Designing a minibinder against an allene oxide cyclase barrel-like protein

The binder covers a patch of beta strands and adjoining loops on an allene oxide cyclase barrel-like domain-containing protein from Actinomycetes. On this surface, aromatic and aliphatic side chains lie alongside polar groups and a lysine.

Target sequence: MYDNLHEILTSFGADIDFENPKLGQSGWYKADLVVPDEGRVGTVDGGYRLVLHRESDGMPMVHLSETLSFPQGDVHVQAWAEFPNLSNGDWLYCPAVGISGELTGRQGFRQWRPVELGKLAEAKVILFTSPTS

Starting minibinder, 69 residues: SQEVLDFALQVLREKAESRGLDPSDVDDFVTPEQAAAFAGAANPYDYMAAIKQYEEEVLEKVRRRNAGR

Predicted complex (target, then binder):
């Protein structure tokens, strides 16, 4: 569990037009997860695709999928999000599940918000202890 | 569980902050019924649905208290 990560982009690419996004366009990113004063504790490998416009208001909706890697194990993340939330500075709350190591089967959330586009986000990763484990 | 409830409170505080509201007031307006709904969720998706169901009620009460100061 980490509540004070800096997420530092190391590479990214996109074929999406941020001014006029179209269905099927996508992006990808890789980042380091850093605890201030302790260094890198993990990595992010993720992507998103604009899949639909929401019927009620036309909001461009993306599906994102990530793998986070920590010494304790890997975490898989999937979420639906409003496209502007990838860049507007608000927290994005993404369901997460541990898929390897000590984290296997734990459920929780991966949060992030952009601080400086293309460079830096803040992040948190919390995996709850299961009631049955 | 308390861990799940604590996270729900933190999410609501973060949402309050994003709206320019005082996050320290959030806990006063979460009812036992709402807390039970958060704690009873079986998976992260049901959990976020419960927060979404109650967030406007909680945050409106915080907004009213903040406007009265």
């Amino acid at each position: 569990m980490y509540d004070n990560l800096h997420e530092i982009l190391t590479s990214f690419g996109a074929d999406i037009d941020f001014e006029n996004p179209k269905l099927g366009q996508s992006g990808w990113y890789k980042a380091d997860l850093v605890v201030p004063d302790e260094g890198r504790v993990g990595t992010v490998d993720g992507g998103y695709r604009l899949v639909l416009h929401r019927e009620s208001d036309g909001m461009p909706m993306v599906h994102l999928s990530e793998t986070l890697s920590f010494p304790q194990g890997d975490v898989h993340v999937q979420a639906w999000a409003e496209f502007p939330n990838l860049s507007n500075g608000d927290w994005l709350y993404c369901p997460a599940v541990g898929i390897s190591g000590e984290l296997t089967g734990r459920q929780g959330f991966r949060q992030w918000r952009p601080v400086e586009l293309g460079k830096l986000a803040e992040a948190k990763v919390i995996l709850f202890t299961s009631p049955t484990s | 569980s308390q861990e799940v409830l604590d996270f729900a409170l933190q999410v609501l505080r973060e949402k309050a902050e994003s709206r320019g509201l005082d996050p320290s007031d959030v806990d006063d307006f979460v009812t036992p019924e709402q807390a039970a709904a958060f704690a009873g969720a079986a998976n992260p998706y049901d959990y976020m649905a419960a927060i979404k169901q109650y967030e406007e009620e909680v945050l409106e009460k915080v907004r009213r208290r903040n406007a009265g100061r």

The binder meets the target mainly through helices 1 and 4. Helix 1 runs from the target's Phe128 and Thr129, past Phe109 and Ile126, to Trp91, Tyr93, Gln111 and Lys124. Helix 4 lies over the target's Tyr93, Pro95, Gln107 and Phe109.

All structures and binding effects described here are predicted by computation rather than measured in a laboratory. Each round makes one or two replacements in the template, meaning the best design so far, and the variant is compared with that template.

Round 1. F7Q replaces the binder's Phe7, which sits in helix 1 against the target's Phe109, Ile126 and Phe128. In the prediction, the mutant looks like a large step backward, and the template is kept. No reliable bound arrangement emerges, so the contacts of Gln7 are unknown. A flexible amide is probably a poor substitute for a ring among these nonpolar side chains.

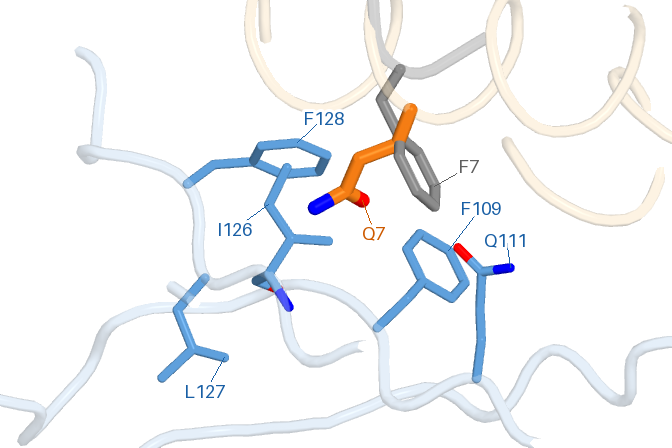
F7Q is overlaid on the template's pose, with the old side chain in gray, the new one in orange, and target residues including Phe109, Ile126 and Phe128 in blue. Dashes in these pictures mark polar contacts in a single prediction; the text counts only contacts that most of the models share.

Round 2. Y47F removes the hydroxyl from Tyr47, a helix 4 residue resting on the target's Phe109. Bearing this replacement, the binder is predicted to bind much more strongly, and it becomes the template. Phe47 keeps the same partner, while the binder's Glu3 loses a hydrogen bond to the target's Thr129. These contacts do not explain the gain, though the hydroxyl may be costly to shield from water.

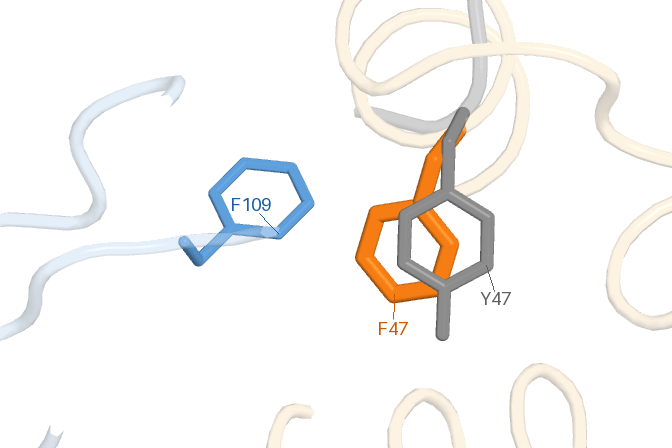
Y47F is shown beside the target's Phe109.

Round 3. F47L exchanges that ring, still against the target's Phe109, for a branched aliphatic side chain. Carrying F47L, the binder is improved in predicted binding, and the replacement is adopted. Leu47 touches the target's Phe128 as well as Phe109, which suggests that a smaller nonpolar group settles more easily beside these rings.

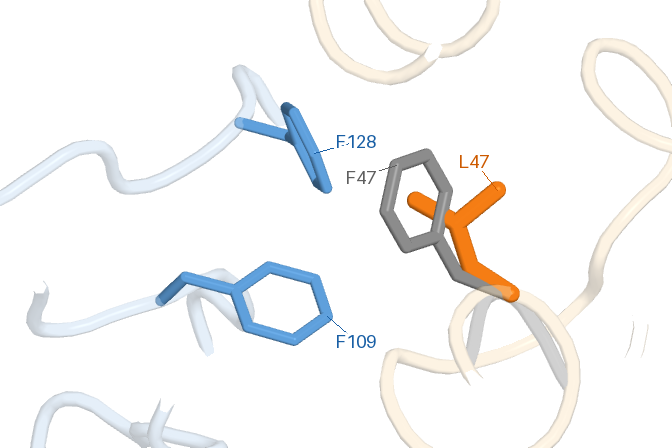
F47L is shown with the target's Phe109 and Phe128.

Round 4. F7E puts a carboxylate where Phe7 meets the target's Phe109, Ile126 and Phe128. As modelled, the mutant looks like a major setback, and it is dropped. Glu7 reaches the same residues, but proximity need not be favorable: a charge in hydrophobic surroundings probably gives up water and receives little in return.

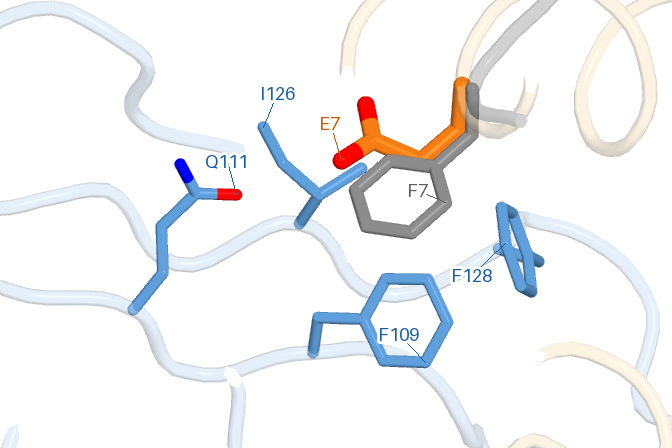
F7E is shown among the target's Phe109, Gln111, Ile126 and Phe128.

Round 5. V4P/P44L alters both contact helices. Val4 in helix 1 touches the target's Phe128, and Pro44 in helix 4 lies against its Pro95, Gln107, Gly108 and Phe109. With these replacements, the binder is expected to bind less strongly, so the template stands. Both positions keep their partners, and Leu44 also reaches Phe128. Because proline restricts the backbone, either adding or removing it could disturb a helix, but the two effects cannot be separated here.

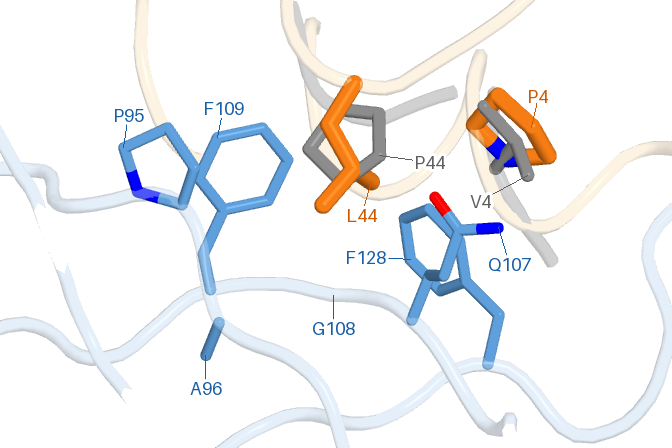
V4P/P44L is shown with target residues including Pro95, Gln107, Gly108, Phe109 and Phe128.

Round 6. V11Y/K15N changes two helix 1 residues near the target's Tyr93, which Val11 rests against and Lys15 only grazes. Carrying the pair, the binder is essentially unchanged in predicted binding, and the template is retained. Tyr11 still contacts Tyr93, and Asn15 forms a hydrogen bond to it. That bond may do little more than replace one with water, or the two replacements may offset each other.

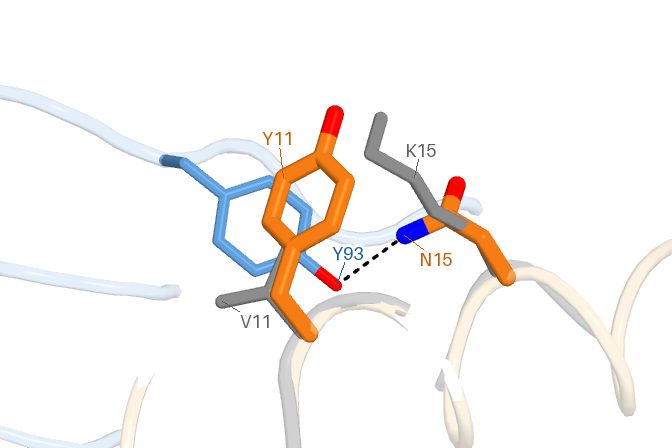
V11Y/K15N is shown around the target's Tyr93.

Round 7. F7M/E14W changes two more helix 1 residues. Phe7 contacts the target's Phe109, Ile126 and Phe128. Glu14 lies against the target's Trp91, hydrogen bonds to Tyr93 and Gln111, and forms a salt bridge with Lys124. The mutant looks far weaker in the prediction and is set aside. Its position on the target is too uncertain to assign contacts. Losing the ring at position 7, the carboxylate at position 14, or both could be responsible.

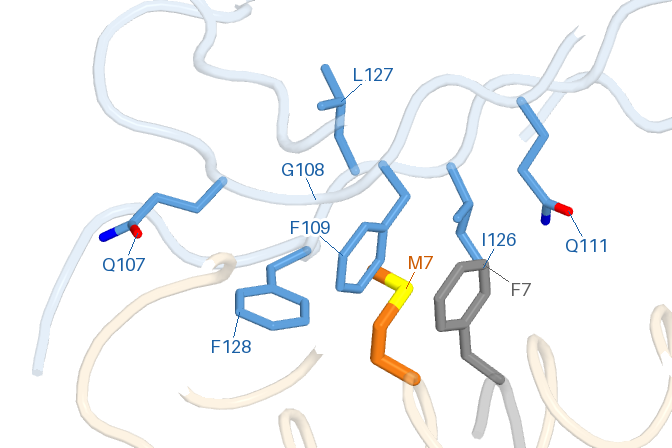
The F7M replacement is shown with target residues including Phe109, Gln111, Ile126 and Phe128.

Round 8. E14Y/K15H replaces Glu14, the polar partner of the target's Tyr93, Gln111 and Lys124, together with Lys15, which brushes Tyr93. Bearing both, the binder is computed to bind much less strongly, and neither is kept. Tyr14 lies against the target's Trp91 and Tyr93 and hydrogen bonds to the Trp91 backbone. His15 finds no lasting partner, while the binder's Phe7 gains contact with Tyr93. The new contacts probably fail to repay the loss of the glutamate's network, although His15 may contribute.

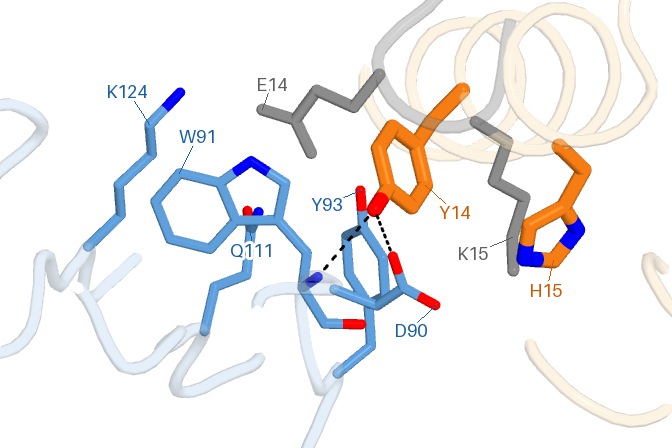
E14Y/K15H is shown with the target's Asp90, Trp91, Tyr93, Gln111 and Lys124.

Round 9. F7V/K15L shrinks the residue facing the target's Phe109, Ile126 and Phe128, and puts leucine in place of the lysine at the fringe of Tyr93. Relative to the template, this binder is severely impaired in predicted binding, and it is discarded. Val7 no longer reaches Ile126, although Leu15 now rests on Tyr93 and the binder's Glu3 on the target's Thr129. A plausible cause is that valine, which is short and less suited to helices, leaves the hydrophobic site underfilled, but it is not tested alone.

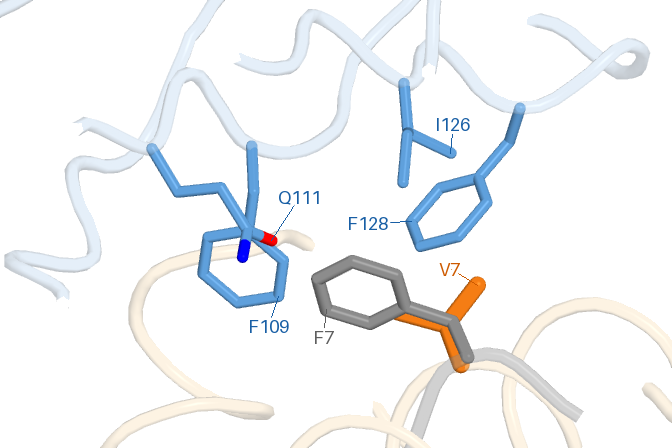
The F7V replacement is shown with the target's Phe109, Gln111, Ile126 and Phe128.

Round 10. E14F/K15I makes two neighbors hydrophobic: Glu14, bonded to the target's Tyr93, Gln111 and Lys124, and Lys15, in slight contact with Tyr93. By computation, the mutant looks like a large step backward, leaving the template in place. No dependable model of the complex results. Phenylalanine can reproduce neither the glutamate's hydrogen bonds nor its salt bridge, which may account for part of the loss.

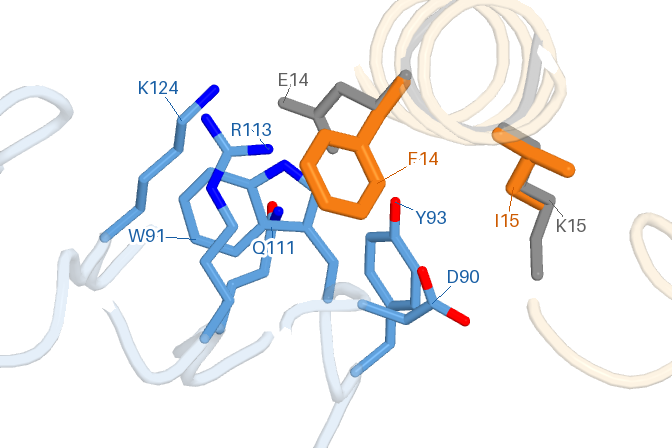
E14F/K15I is overlaid on the template's pose near target residues including Trp91, Tyr93, Gln111 and Lys124.

Round 11. L47W places an indole where Leu47 of helix 4 touches the target's Phe109 and Phe128. With this replacement, the binder is predicted to bind far less strongly, so leucine stays. Trp47 keeps those partners and adds the target's Gln107, but the binder's Pro44 loses contact with the target's Gly108. The bulky ring may unseat helix 4, an interpretation consistent with leucine outperforming every aromatic residue tried here.

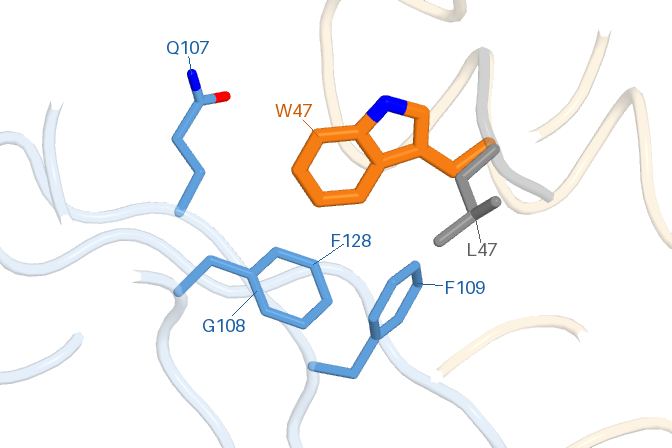
L47W is shown with the target's Gln107, Gly108, Phe109 and Phe128.

Round 12. E3V/E14A removes a carboxylate from each end of the contact face of helix 1. In the template's model, Glu3 touches the target's Phe128 and hydrogen bonds to the backbone and side chain of Thr129, while Glu14 engages Trp91, Tyr93, Gln111 and Lys124. Carrying the pair, the binder is greatly impaired in computed binding, and the template is unchanged. The variant cannot be placed on the target with confidence. Neither new side chain can hydrogen bond, so the helix may lose its hold at either end or both.

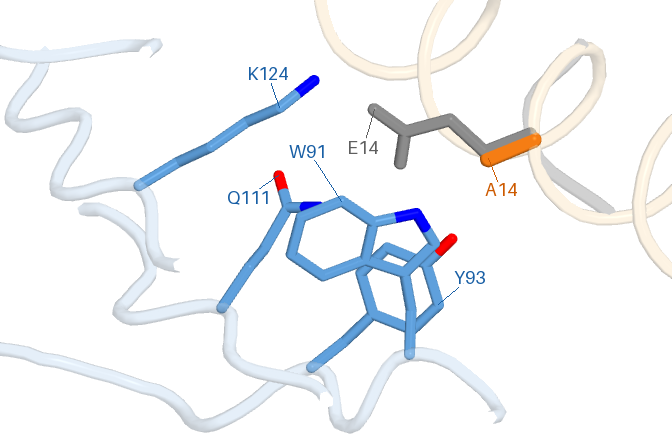
The E14A replacement is overlaid on the template's pose beside the target's Trp91, Tyr93, Gln111 and Lys124.

Round 13. E14Q preserves the shape of Glu14 but removes the charge that pairs with the target's Lys124. The mutant looks like a step backward in predicted binding and is not retained. Gln14 lies against the target's Trp91 and Tyr93 and still hydrogen bonds to Tyr93 and Gln111, but the salt bridge is gone. Since so little else changes, the charge itself appears to contribute.

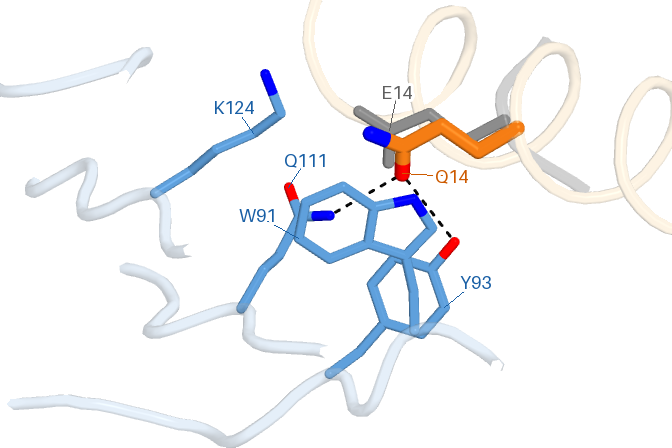
E14Q is shown with the target's Trp91, Tyr93, Gln111 and Lys124.

Round 14. F7Y/Q10M adds a hydroxyl to the ring facing the target's Phe109, Ile126 and Phe128, and replaces Gln10, a helix 1 residue that scarcely reaches the target's Lys124. Bearing both replacements, the binder is predicted to bind more strongly, and it becomes the template. Tyr7 keeps the ring's partners and also touches and hydrogen bonds to the target's Gln111. Met10 lies against Lys124, and the binder's Glu3 gains packing with the target's Thr129. The gain could come from a hydroxyl that finds a partner, from methionine covering the lysine's hydrocarbon stem, or from both.

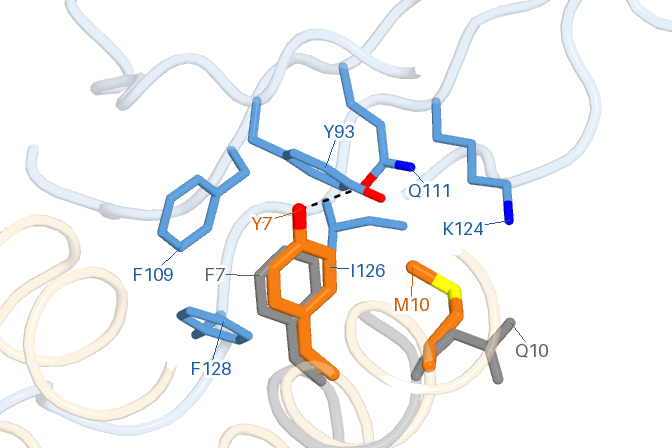
F7Y/Q10M is shown with the target's Tyr93, Phe109, Gln111, Lys124, Ile126 and Phe128.

Round 15. V4E/N43F replaces Val4, which rests on the target's Phe128, and Asn43, a loop residue in marginal contact with its Gln107 and Thr132. Compared with the template, this binder is impaired in modelled binding, and it is set aside. Glu4 remains against Phe128, Phe43 only skims Gln107, and the binder's Leu47 recovers a Phe128 contact absent from the current template. A charge beside an aromatic ring may be unfavorable, as may a largely unpartnered phenylalanine.

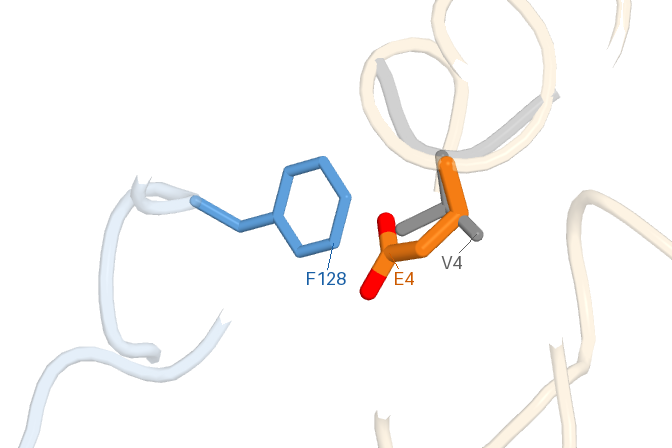
The V4E replacement is shown beside the target's Phe128.

Round 16. A42N enlarges Ala42, a loop residue whose backbone hydrogen bonds to the target's Thr132. In the prediction, the mutant looks neither better nor worse, so alanine stays. Asn42 lacks that bond and makes only glancing contact with the target's Gln107, suggesting that this loop contact contributes little.

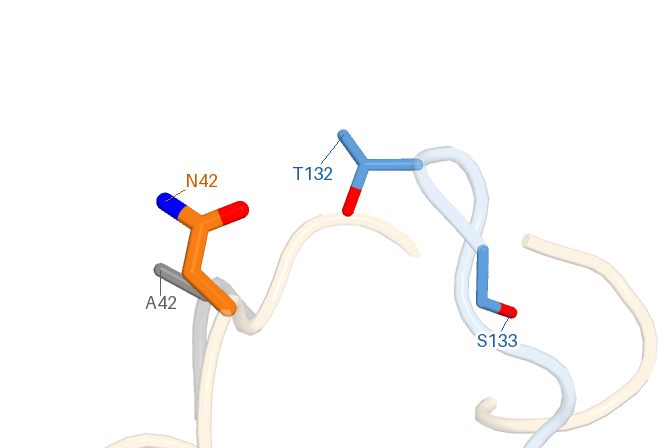
A42N is shown with the target's Thr132 and Ser133.

Round 17. E14Y, now made alone, replaces the glutamate that engages the target's Trp91, Tyr93, Gln111 and Lys124. With this replacement, the binder is expected to bind much less strongly, and Glu14 is kept. Tyr14 contacts Trp91 and Lys124 and hydrogen bonds to the lysine, but the salt bridge and the bonds to Tyr93 and Gln111 disappear. Losing those bonds as well as the charge may explain why tyrosine costs more than glutamine.

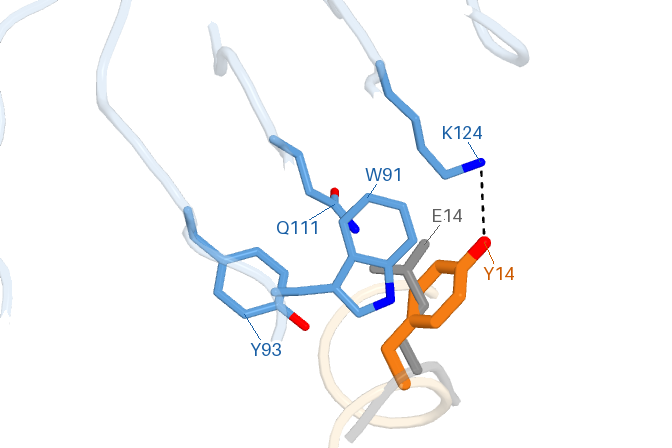
E14Y is shown with the target's Trp91, Tyr93, Gln111 and Lys124.

Round 18. E3Q/E14D neutralizes Glu3, which contacts the target's Phe128 and Thr129, and shortens Glu14 within its site at Trp91, Tyr93, Gln111 and Lys124. Carrying the pair, the binder is severely impaired in predicted binding, and the template stands. Gln3 keeps all its contacts, while Asp14 keeps all but the hydrogen bond to Tyr93. Aspartate may be too short to satisfy the whole site, although a cost from neutralizing position 3 cannot be excluded.

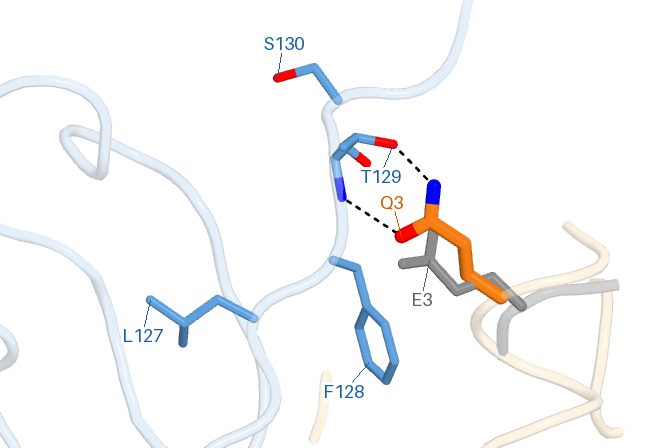
The E3Q replacement is shown with the target's Leu127, Phe128, Thr129 and Ser130.

The best design is the template established in round 14. It differs from the starting binder by F7Y/Q10M/Y47L and is predicted to bind far more strongly, with a confidently modelled interface.

Final sequence: SQEVLDYALMVLREKAESRGLDPSDVDDFVTPEQAAAFAGAANPYDLMAAIKQYEEEVLEKVRRRNAGR

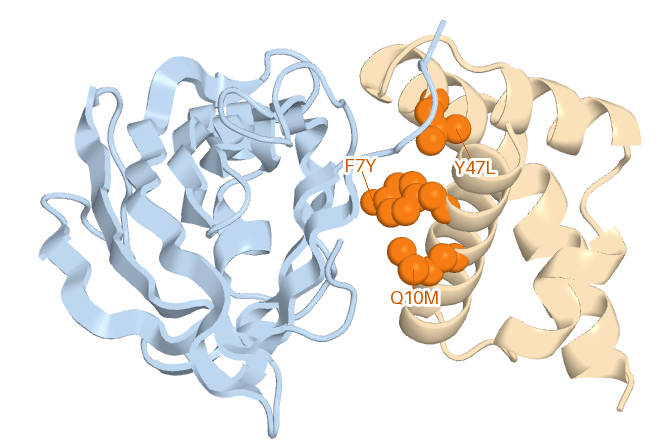
The whole final complex is shown with the target in pale blue, the binder in pale orange, and the side chains that differ from the start as orange spheres.

The predictions favor an interface built around binder positions 7, 14 and 47. Position 7 suits an aromatic ring against the target's Phe109, Ile126 and Phe128. The best combination found has tyrosine there, bonding to the target's Gln111, together with Met10 against its Lys124. Position 14 suits glutamate, which appears to have both the charge for Lys124 and the reach for Tyr93 and Gln111. Position 47 suits a moderately sized nonpolar residue on the target's Phe109, with leucine ahead of phenylalanine and both tyrosine and tryptophan far behind leucine.

Around these positions, the favored design keeps Glu3 at the target's Thr129, Val4 on Phe128, Val11 on Tyr93, Pro44 and Tyr45 on Pro95, and Met48 on Phe109, although no round isolates their contributions.

The predictions argue against glutamine or glutamate at position 7, neutral or aromatic replacements at position 14, and excess bulk at position 47. Valine or methionine at position 7 and aspartate at position 14 are also suspect, though each is tested only in a pair. On this surface, matching each side chain's size and polarity to its site appears to matter more than adding contacts.